# Mutating a minibinder against a DUF1877 family protein

The target is a DUF1877 family protein from Actinomycetes.

Target sequence: MTLRVHTVLFDQDREMTLLDDLAPGADFAGFESFRTTVWGSDAMRALGARYFPVLNGENMLTVLPEEVADFLHECATVEAHLAEIAPHTDPQHSHGWHVEEISGRLATIQAAAERALEVGGGVLIW

Starting binder: NNGHVDMRRVNELRRVLRTVSLALEELERQARATPGGGSPAAQRTMAERRRQIAALTEEIIPLLRPAA

Co-folded model of the target and the binder:
Amino acid sequence: MTLRVHTVLFDQDREMTLLDDLAPGADFAGFESFRTTVWGSDAMRALGARYFPVLNGENMLTVLPEEVADFLHECATVEAHLAEIAPHTDPQHSHGWHVEEISGRLATIQAAAERALEVGGGVLIW
Amino acid sequence: NNGHVDMRRVNELRRVLRTVSLALEELERQARATPGGGSPAAQRTMAERRRQIAALTEEIIPLLRPAA
Repeated sequence: MTLRVHTVLFDQDREMTLLDDLAPGADFAGFESFRTTVWGSDAMRALGARYFPVLNGENMLTVLPEEVADFLHECATVEAHLAEIAPHTDPQHSHGWHVEEISGRLATIQAAAERALEVGGGVLIW
Repeated sequence: NNGHVDMRRVNELRRVLRTVSLALEELERQARATPGGGSPAAQRTMAERRRQIAALTEEIIPLLRPAA
């Protein structure tokens, strides 16, 4: 997996600083293919998601401090609809395997966003 | 000097990271479809791609932390 999520701070000079060094593997937001198959998928857009689809292609997602509450609401919506988002067409992995994998990556993202609320920061996924 | 993130360099490295990452994902998919997990050469290539991903990640992270 190569997508990474961080809690970030923005100073008065508009400079972003990554907040923590997490344990290796504790900051994964998914496989690179998740940009098109999960976070930036048609199913995600059909939910009305506004933040996750930014990750389609080569984009980084930056969630500003004032946006974190809305982003957490979107995370909760995605969690409630994982079965609709998870792929059905992979002959090597069950739909349930994809649901569990995405659930784990979403939990990591939610934890970073919850930390952002605590510290008045934002979220970066790259 | 300045604290600005060098986004041009970051995005250049991220494009390479994306290419290598997708190539590894395809190699892993092929290996799962192959008895024995693929040839020794395929396994060595996957290991090399994992090392490239780690090296690119270690290069990108400091660029996302602007100078104090």

All structures and binding effects described here were predicted by computation, and none was measured.

## The two helices and the N-terminal loop

The first step combined E25M in the binder's first helix with L64K in its second, and gave a far poorer predicted binder. E25 had rested against target F31 and S33, hydrogen bonding to the S33 side chain and the backbone of E32 and S33. L64 had sat against target L18 and W126. The variant could not be placed reliably on the target. Methionine cannot replace a carboxylate's hydrogen bonds, and lysine brings charge to a greasy patch, so either mutation could have been responsible.

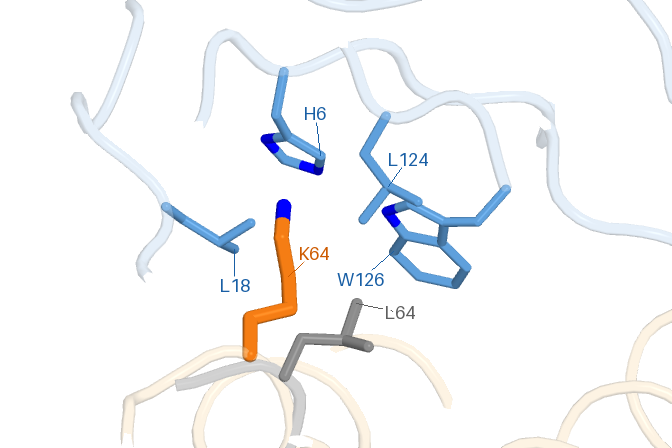
L64K overlaid on the earlier pose near target H6, L18, L124 and W126, with the old side chain gray, the new one orange and target residues blue. Dashes in these pictures mark polar contacts in a single prediction; a bond that most other predictions lack is treated as absent in the text.

Again from the starting design, H4K and R15E were predicted to improve binding, and both were carried forward. In the N-terminal loop, H4's hydrogen bond to target E15 gave way to packing by K4. Binder R15 had leaned on target E58, whereas the new glutamate hydrogen bonded to target N59. The binder's neighboring residues shifted too: N11 bonded to target N59, V10 met target M60, and R14 left M60 and the backbone of target E58 and N59 for the backbone of target T2. This rearrangement may explain the gain, but neither mutation can be credited alone.

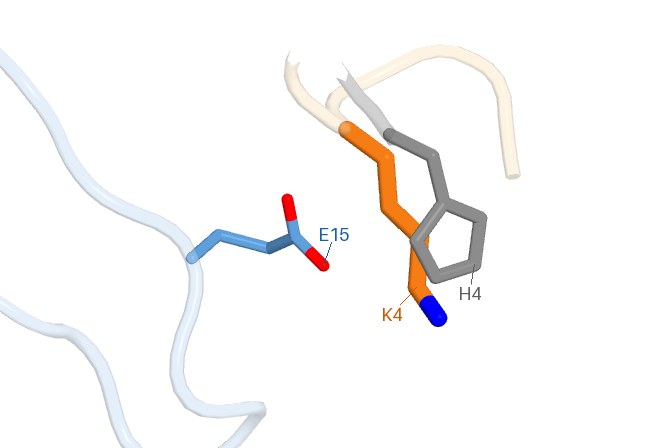
H4K beside target E15.

S21D with E25Q left the design far inferior by the score to the new best design so far, with no dependable bound structure. Binder S21 had hydrogen bonded to target T2 and lain against target E32, which an aspartate might repel. Glutamine kept the length of binder E25 but removed its charge, plausibly weakening the bonds to the target backbone at E32 and S33.

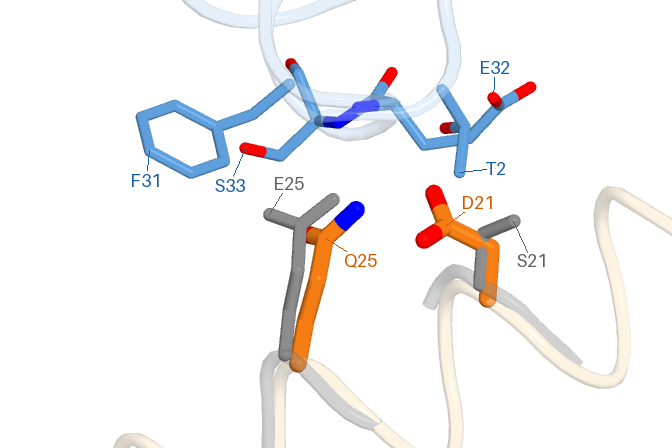
S21D and E25Q overlaid on the earlier pose, with target T2, F31, E32 and S33.

The pair A33I and I61W was predicted to impair binding severely. I33 made fuller contact with target Q92 than alanine had. On the second helix, however, W61 lay against target H6 instead of W126, while binder I53 lost target T2 and binder L64 lost target L124. The bulky indole may have disturbed the seating of that helix.

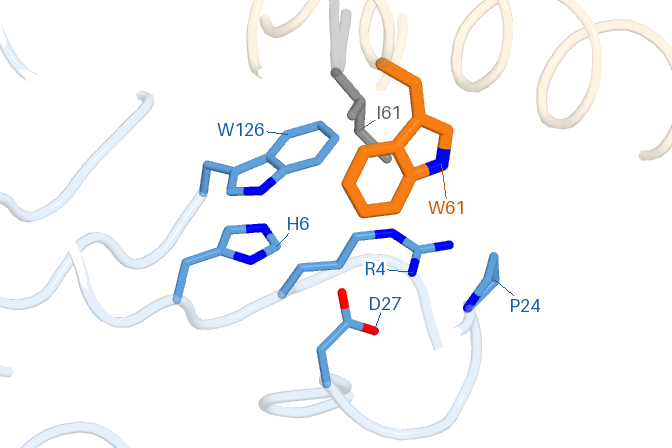
I61W among target R4, H6, P24, D27 and W126.

Next came R32A and T57E, which made a much poorer predicted binder. Alanine gave up R32's hydrogen bond to target Q92. Where T57 had simply touched target R4, E57 formed a salt bridge with it and also reached target W126. Binder L17 and R29 gained packing, but R14 lost its bond to the target T2 backbone. An attractive new charge pair was not enough to make this combination work.

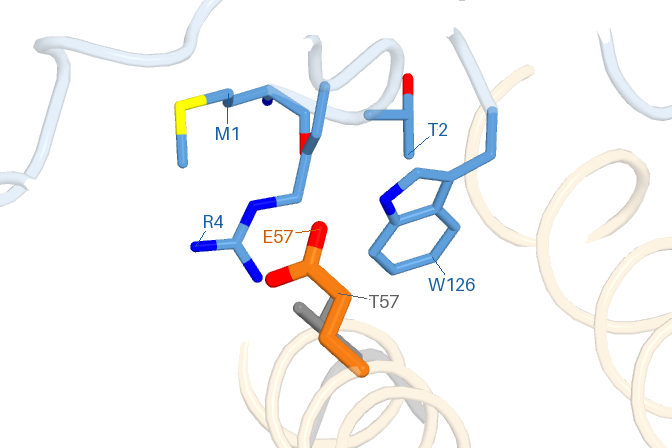
T57E with target M1, T2, R4 and W126.

With K4R and I60V, the design was inferior by the score. The new arginine kept lysine's contact with target E15 and added a salt bridge, and V60 still touched target W126, as I60 had. Binder R14 again let go of the target T2 backbone. That loss, or thinner coverage of the tryptophan by the smaller valine, may have outweighed the salt bridge.

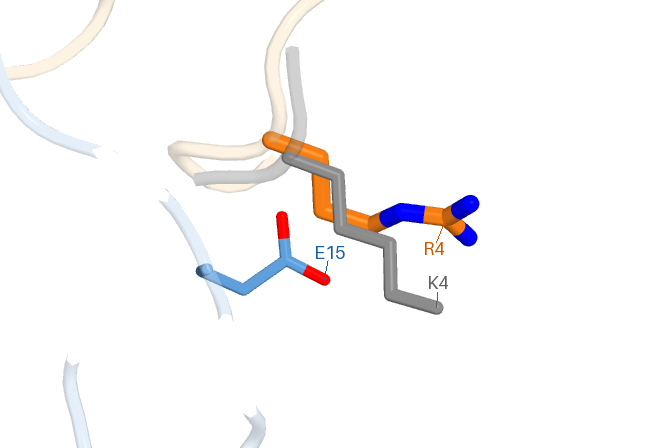
Binder mutation K4R beside target E15.

N11D and R32H together were predicted to impair binding greatly. D11 preserved the hydrogen bond to target N59, but H32 only rested against target Q92, where arginine had hydrogen bonded. Binder R14's link to target T2 also disappeared. Histidine may have been too short, and the aspartate may have been unwelcome near target E58.

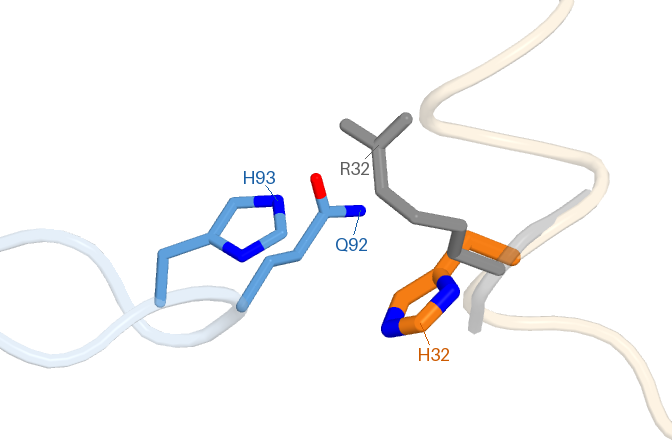
R32H next to target Q92 and H93.

## The second helix and the surface around target L18

A step pairing T57V with L64M produced a poorer predicted binder. V57 touched target R4 just as threonine had, and M64 met the same target residues as leucine: L18, M60, L124 and W126. The contacts did not explain the decline.

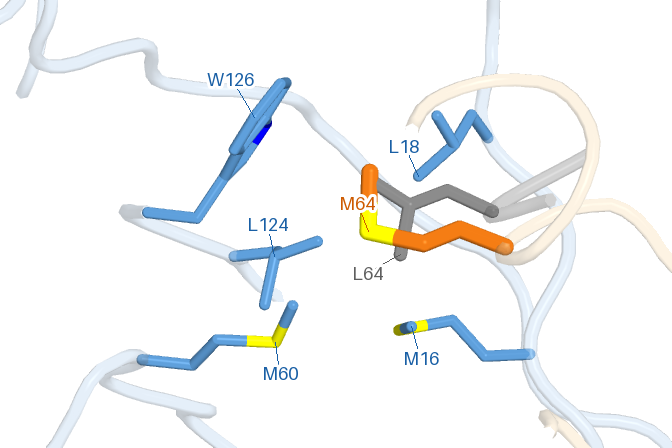
L64M against target M16, L18, M60, L124 and W126.

I53V plus R65M left predicted binding about the same, and the pair was not kept. The shorter V53 only grazed target T2, against which isoleucine had packed. M65 stayed on target L18 but lacked arginine's salt bridge to target D20. Unless opposing effects cancelled, neither diminished interaction seemed to matter much.

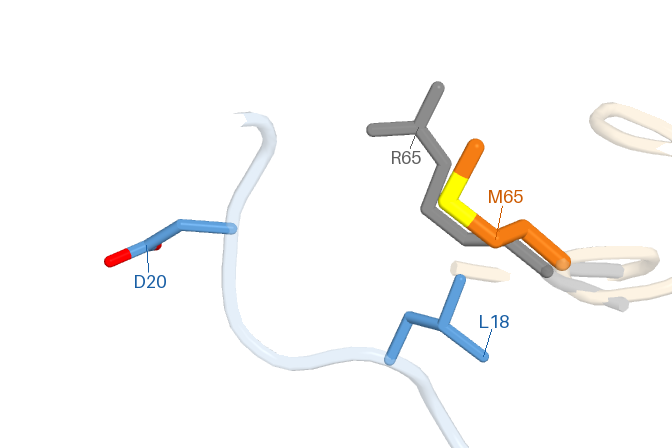
R65M with target L18 and D20.

## The first helix along target E32 and N59

Introducing G3H and S21H made the design far inferior by the score, and its position on the target became uncertain. G3 had merely brushed target E15, while S21 had been tucked against target T2 and E32. A histidine ring may not fit the serine's space, although losing a flexible glycine in the loop could also have contributed.

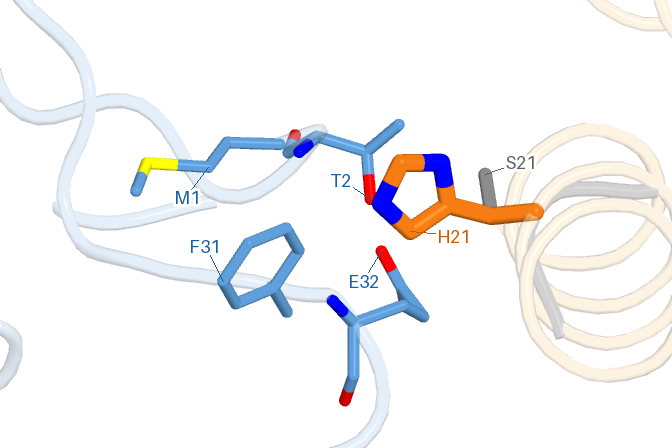
S21H overlaid on the earlier pose, with target M1, T2, F31 and E32.

N11H with P66D yielded a much poorer predicted binder. H11 lost asparagine's hydrogen bond to target N59, and D66 lost proline's faint contact with target M16. Binder K4 and V10 came away from the target, and R14 moved from target T2 back toward E58 and M60. The N11 bond may have helped hold this region in place, though keeping it had not sufficed in the earlier N11D variant.

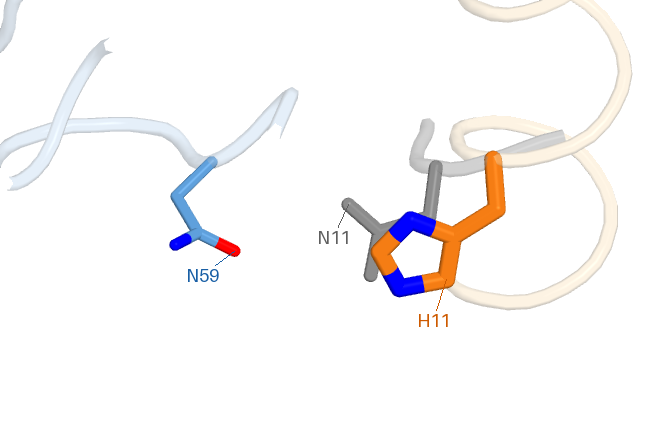
N11H beside target N59.

The mutations G3A and R14Y were predicted to impair binding sharply. Position 3 stayed at the fringe of target E15. R14 had formed a salt bridge with target E32 and hydrogen bonds to the backbone of target T2 and W126, despite the nearby positive charge of target R35. Tyrosine hydrogen bonded to E32 and R35 but lost the salt bridge and backbone bonds, and binder K4, V10 and L64 each lost packing. Relieving the charge repulsion apparently did not repay those losses.

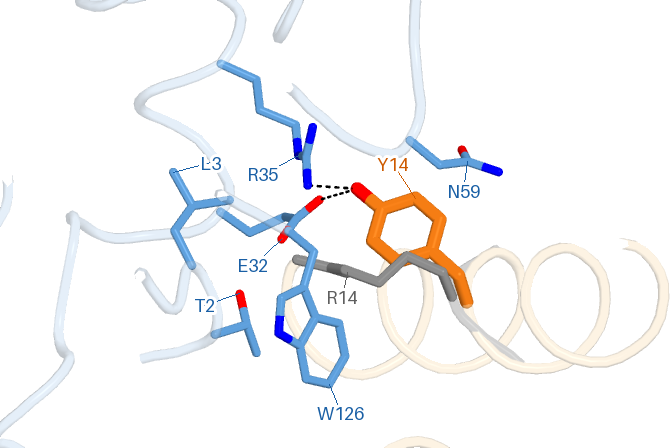
R14Y among target T2, L3, E32, R35, N59 and W126.

On the binder's first helix, E15M and A33V gave a design far inferior by the score. V33 touched target Q92 more fully than alanine had, while M15 traded glutamate's hydrogen bond with target N59 for contact with target E58. Binder N11 lost N59, V10 lost target M60, and R14 returned to the target E58 backbone. This largely undid the rearrangement seen with H4K and R15E, suggesting that the glutamate had supported it.

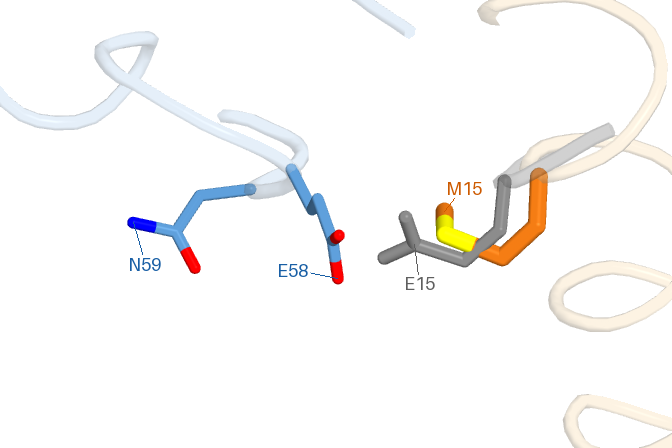
Binder mutation E15M near target E58 and N59.

Two isoleucine mutations, E25I and L64I, made a far poorer predicted binder with no trustworthy placement. Isoleucine could not supply E25's hydrogen bonds to target E32 and S33. At position 64, it kept the hydrophobic character suited to target L18, M60, L124 and W126, but changed the shape. Its branching near the backbone is also less favorable in a helix than leucine's geometry.

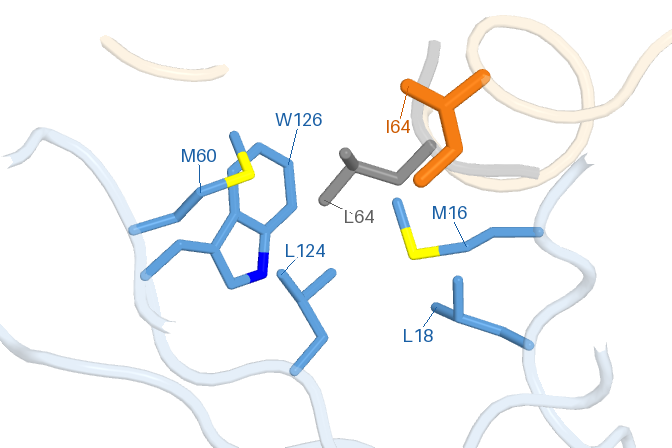
L64I with target M16, L18, M60, L124 and W126.

Combining L22A with E25M was predicted to impair binding heavily, and again no convincing complex emerged. L22 had covered target E32 and S33, the same residues to which E25 hydrogen bonded. The pair probably stripped both packing and polar anchoring from one small site.

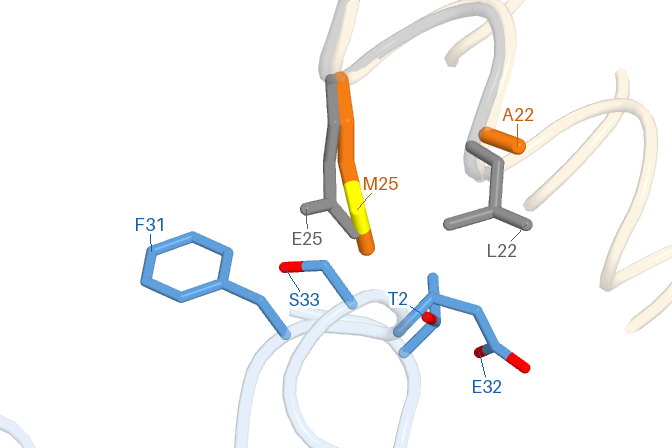
L22A and E25M overlaid on the earlier pose, with target T2, F31, E32 and S33.

The step with R14K and R32H came out far inferior by the score. K14 retained the salt bridge to target E32 and the bond to the target W126 backbone, but not the bond to target T2. H32 once more touched target Q92 without hydrogen bonding. Arginine's long reach and broad guanidinium group may have mattered at either position, since they offer more than positive charge alone.

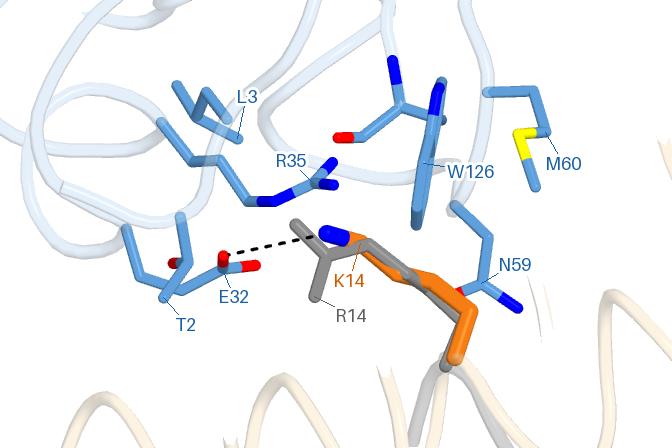
R14K among target T2, L3, E32, R35, N59, M60 and W126.

## The first helix from target M60 to S33

M7W together with A67N gave a better predicted binder, which became the best design so far. M7 had touched target M60, and the larger W7 spanned both M60 and target M16. Binder R14 gained contact with M60 as V10 lost it. Position 67 had no lasting target contact before or after. Aromatic rings pack well against methionine, making W7 the likelier contributor, but it was never tested alone.

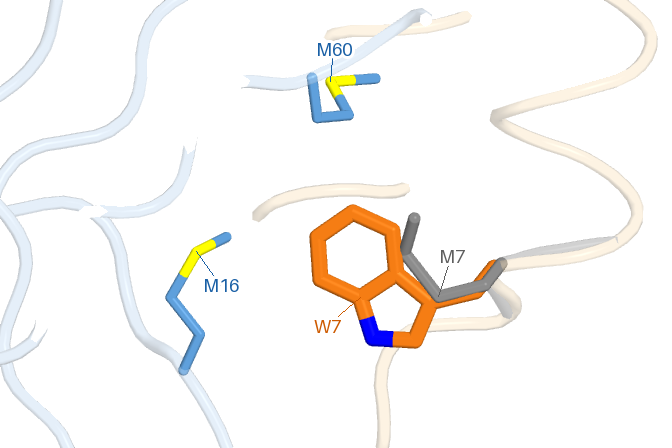
M7W with target M16 and M60.

On that background, R14Y and E15S were predicted to impair binding substantially. Y14 hydrogen bonded to target R35 and lay against target N59 and W126, but again lacked arginine's salt bridge and backbone bonds. Binder E15 had by now only skimmed N59, and serine made no stable contact. Binder R18 picked up a salt bridge to target E32 and L17 gained packing, while I53 lost target T2. These new contacts apparently could not stand in for the R14 network.

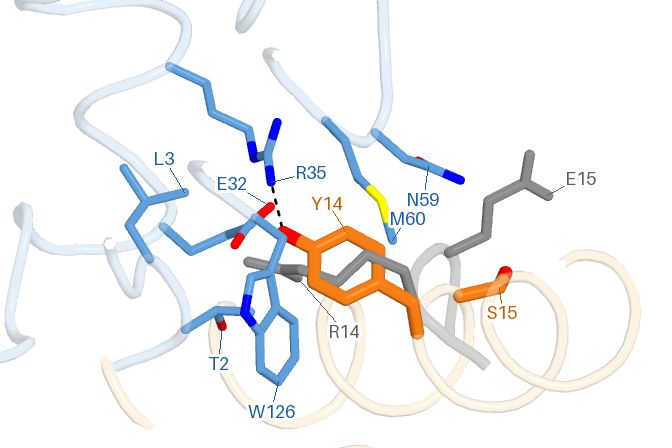
R14Y and E15S with target T2, L3, E32, R35, N59, M60 and W126.

K4M paired with E25D resulted in a much poorer predicted binder, whose bound arrangement could not be settled. K4 had rested on target E15, and methionine removed a positive charge beside that acid. Aspartate kept the charge of binder E25 but was one carbon shorter, perhaps too short to reach the backbone of target E32 and S33.

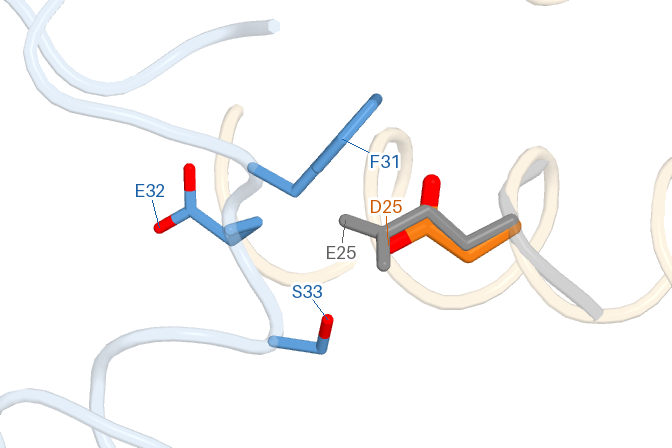
E25D overlaid on the earlier pose, with target F31, E32 and S33.

## The interface as a whole

The best design overall carried H4K, M7W, R15E and A67N. It was a far better predicted binder than the start, with a confidently modelled interface.

Final binder: NNGKVDWRRVNELREVLRTVSLALEELERQARATPGGGSPAAQRTMAERRRQIAALTEEIIPLLRPNA

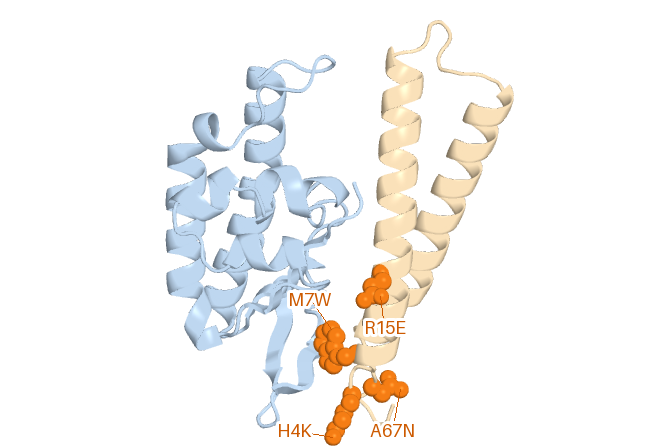
The final complex, with the target pale blue, the binder pale orange and side chains that differ from the start as orange spheres.

Because mutations came in pairs, the preferences at single positions are inferences. On the binder's first helix, the predictions favored precise polar contacts. The clearest was glutamate at 25, bonding to target E32 and S33: every variant that replaced it, even with glutamine or aspartate, lost a reliable placement. They also favored arginine at 14 for target E32 and the backbone of T2 and W126, and arginine at 32 for target Q92. Supporting these were binder N11 and E15 near target N59, a small serine at 21, and leucine at 22.

For the target's hydrophobic surface, the predictions favored tryptophan at binder position 7 over target M16 and M60, along with the aliphatic I60, I61 and L64 around target W126. Binder positions 53 and 65 looked more tolerant.

The changes to avoid, by these predictions, were altering E25, enlarging or charging position 21, replacing R14 or R32, and adding bulk at 61 or charge at 64. Neither a conservative swap nor an extra salt bridge ensured a better predicted binder.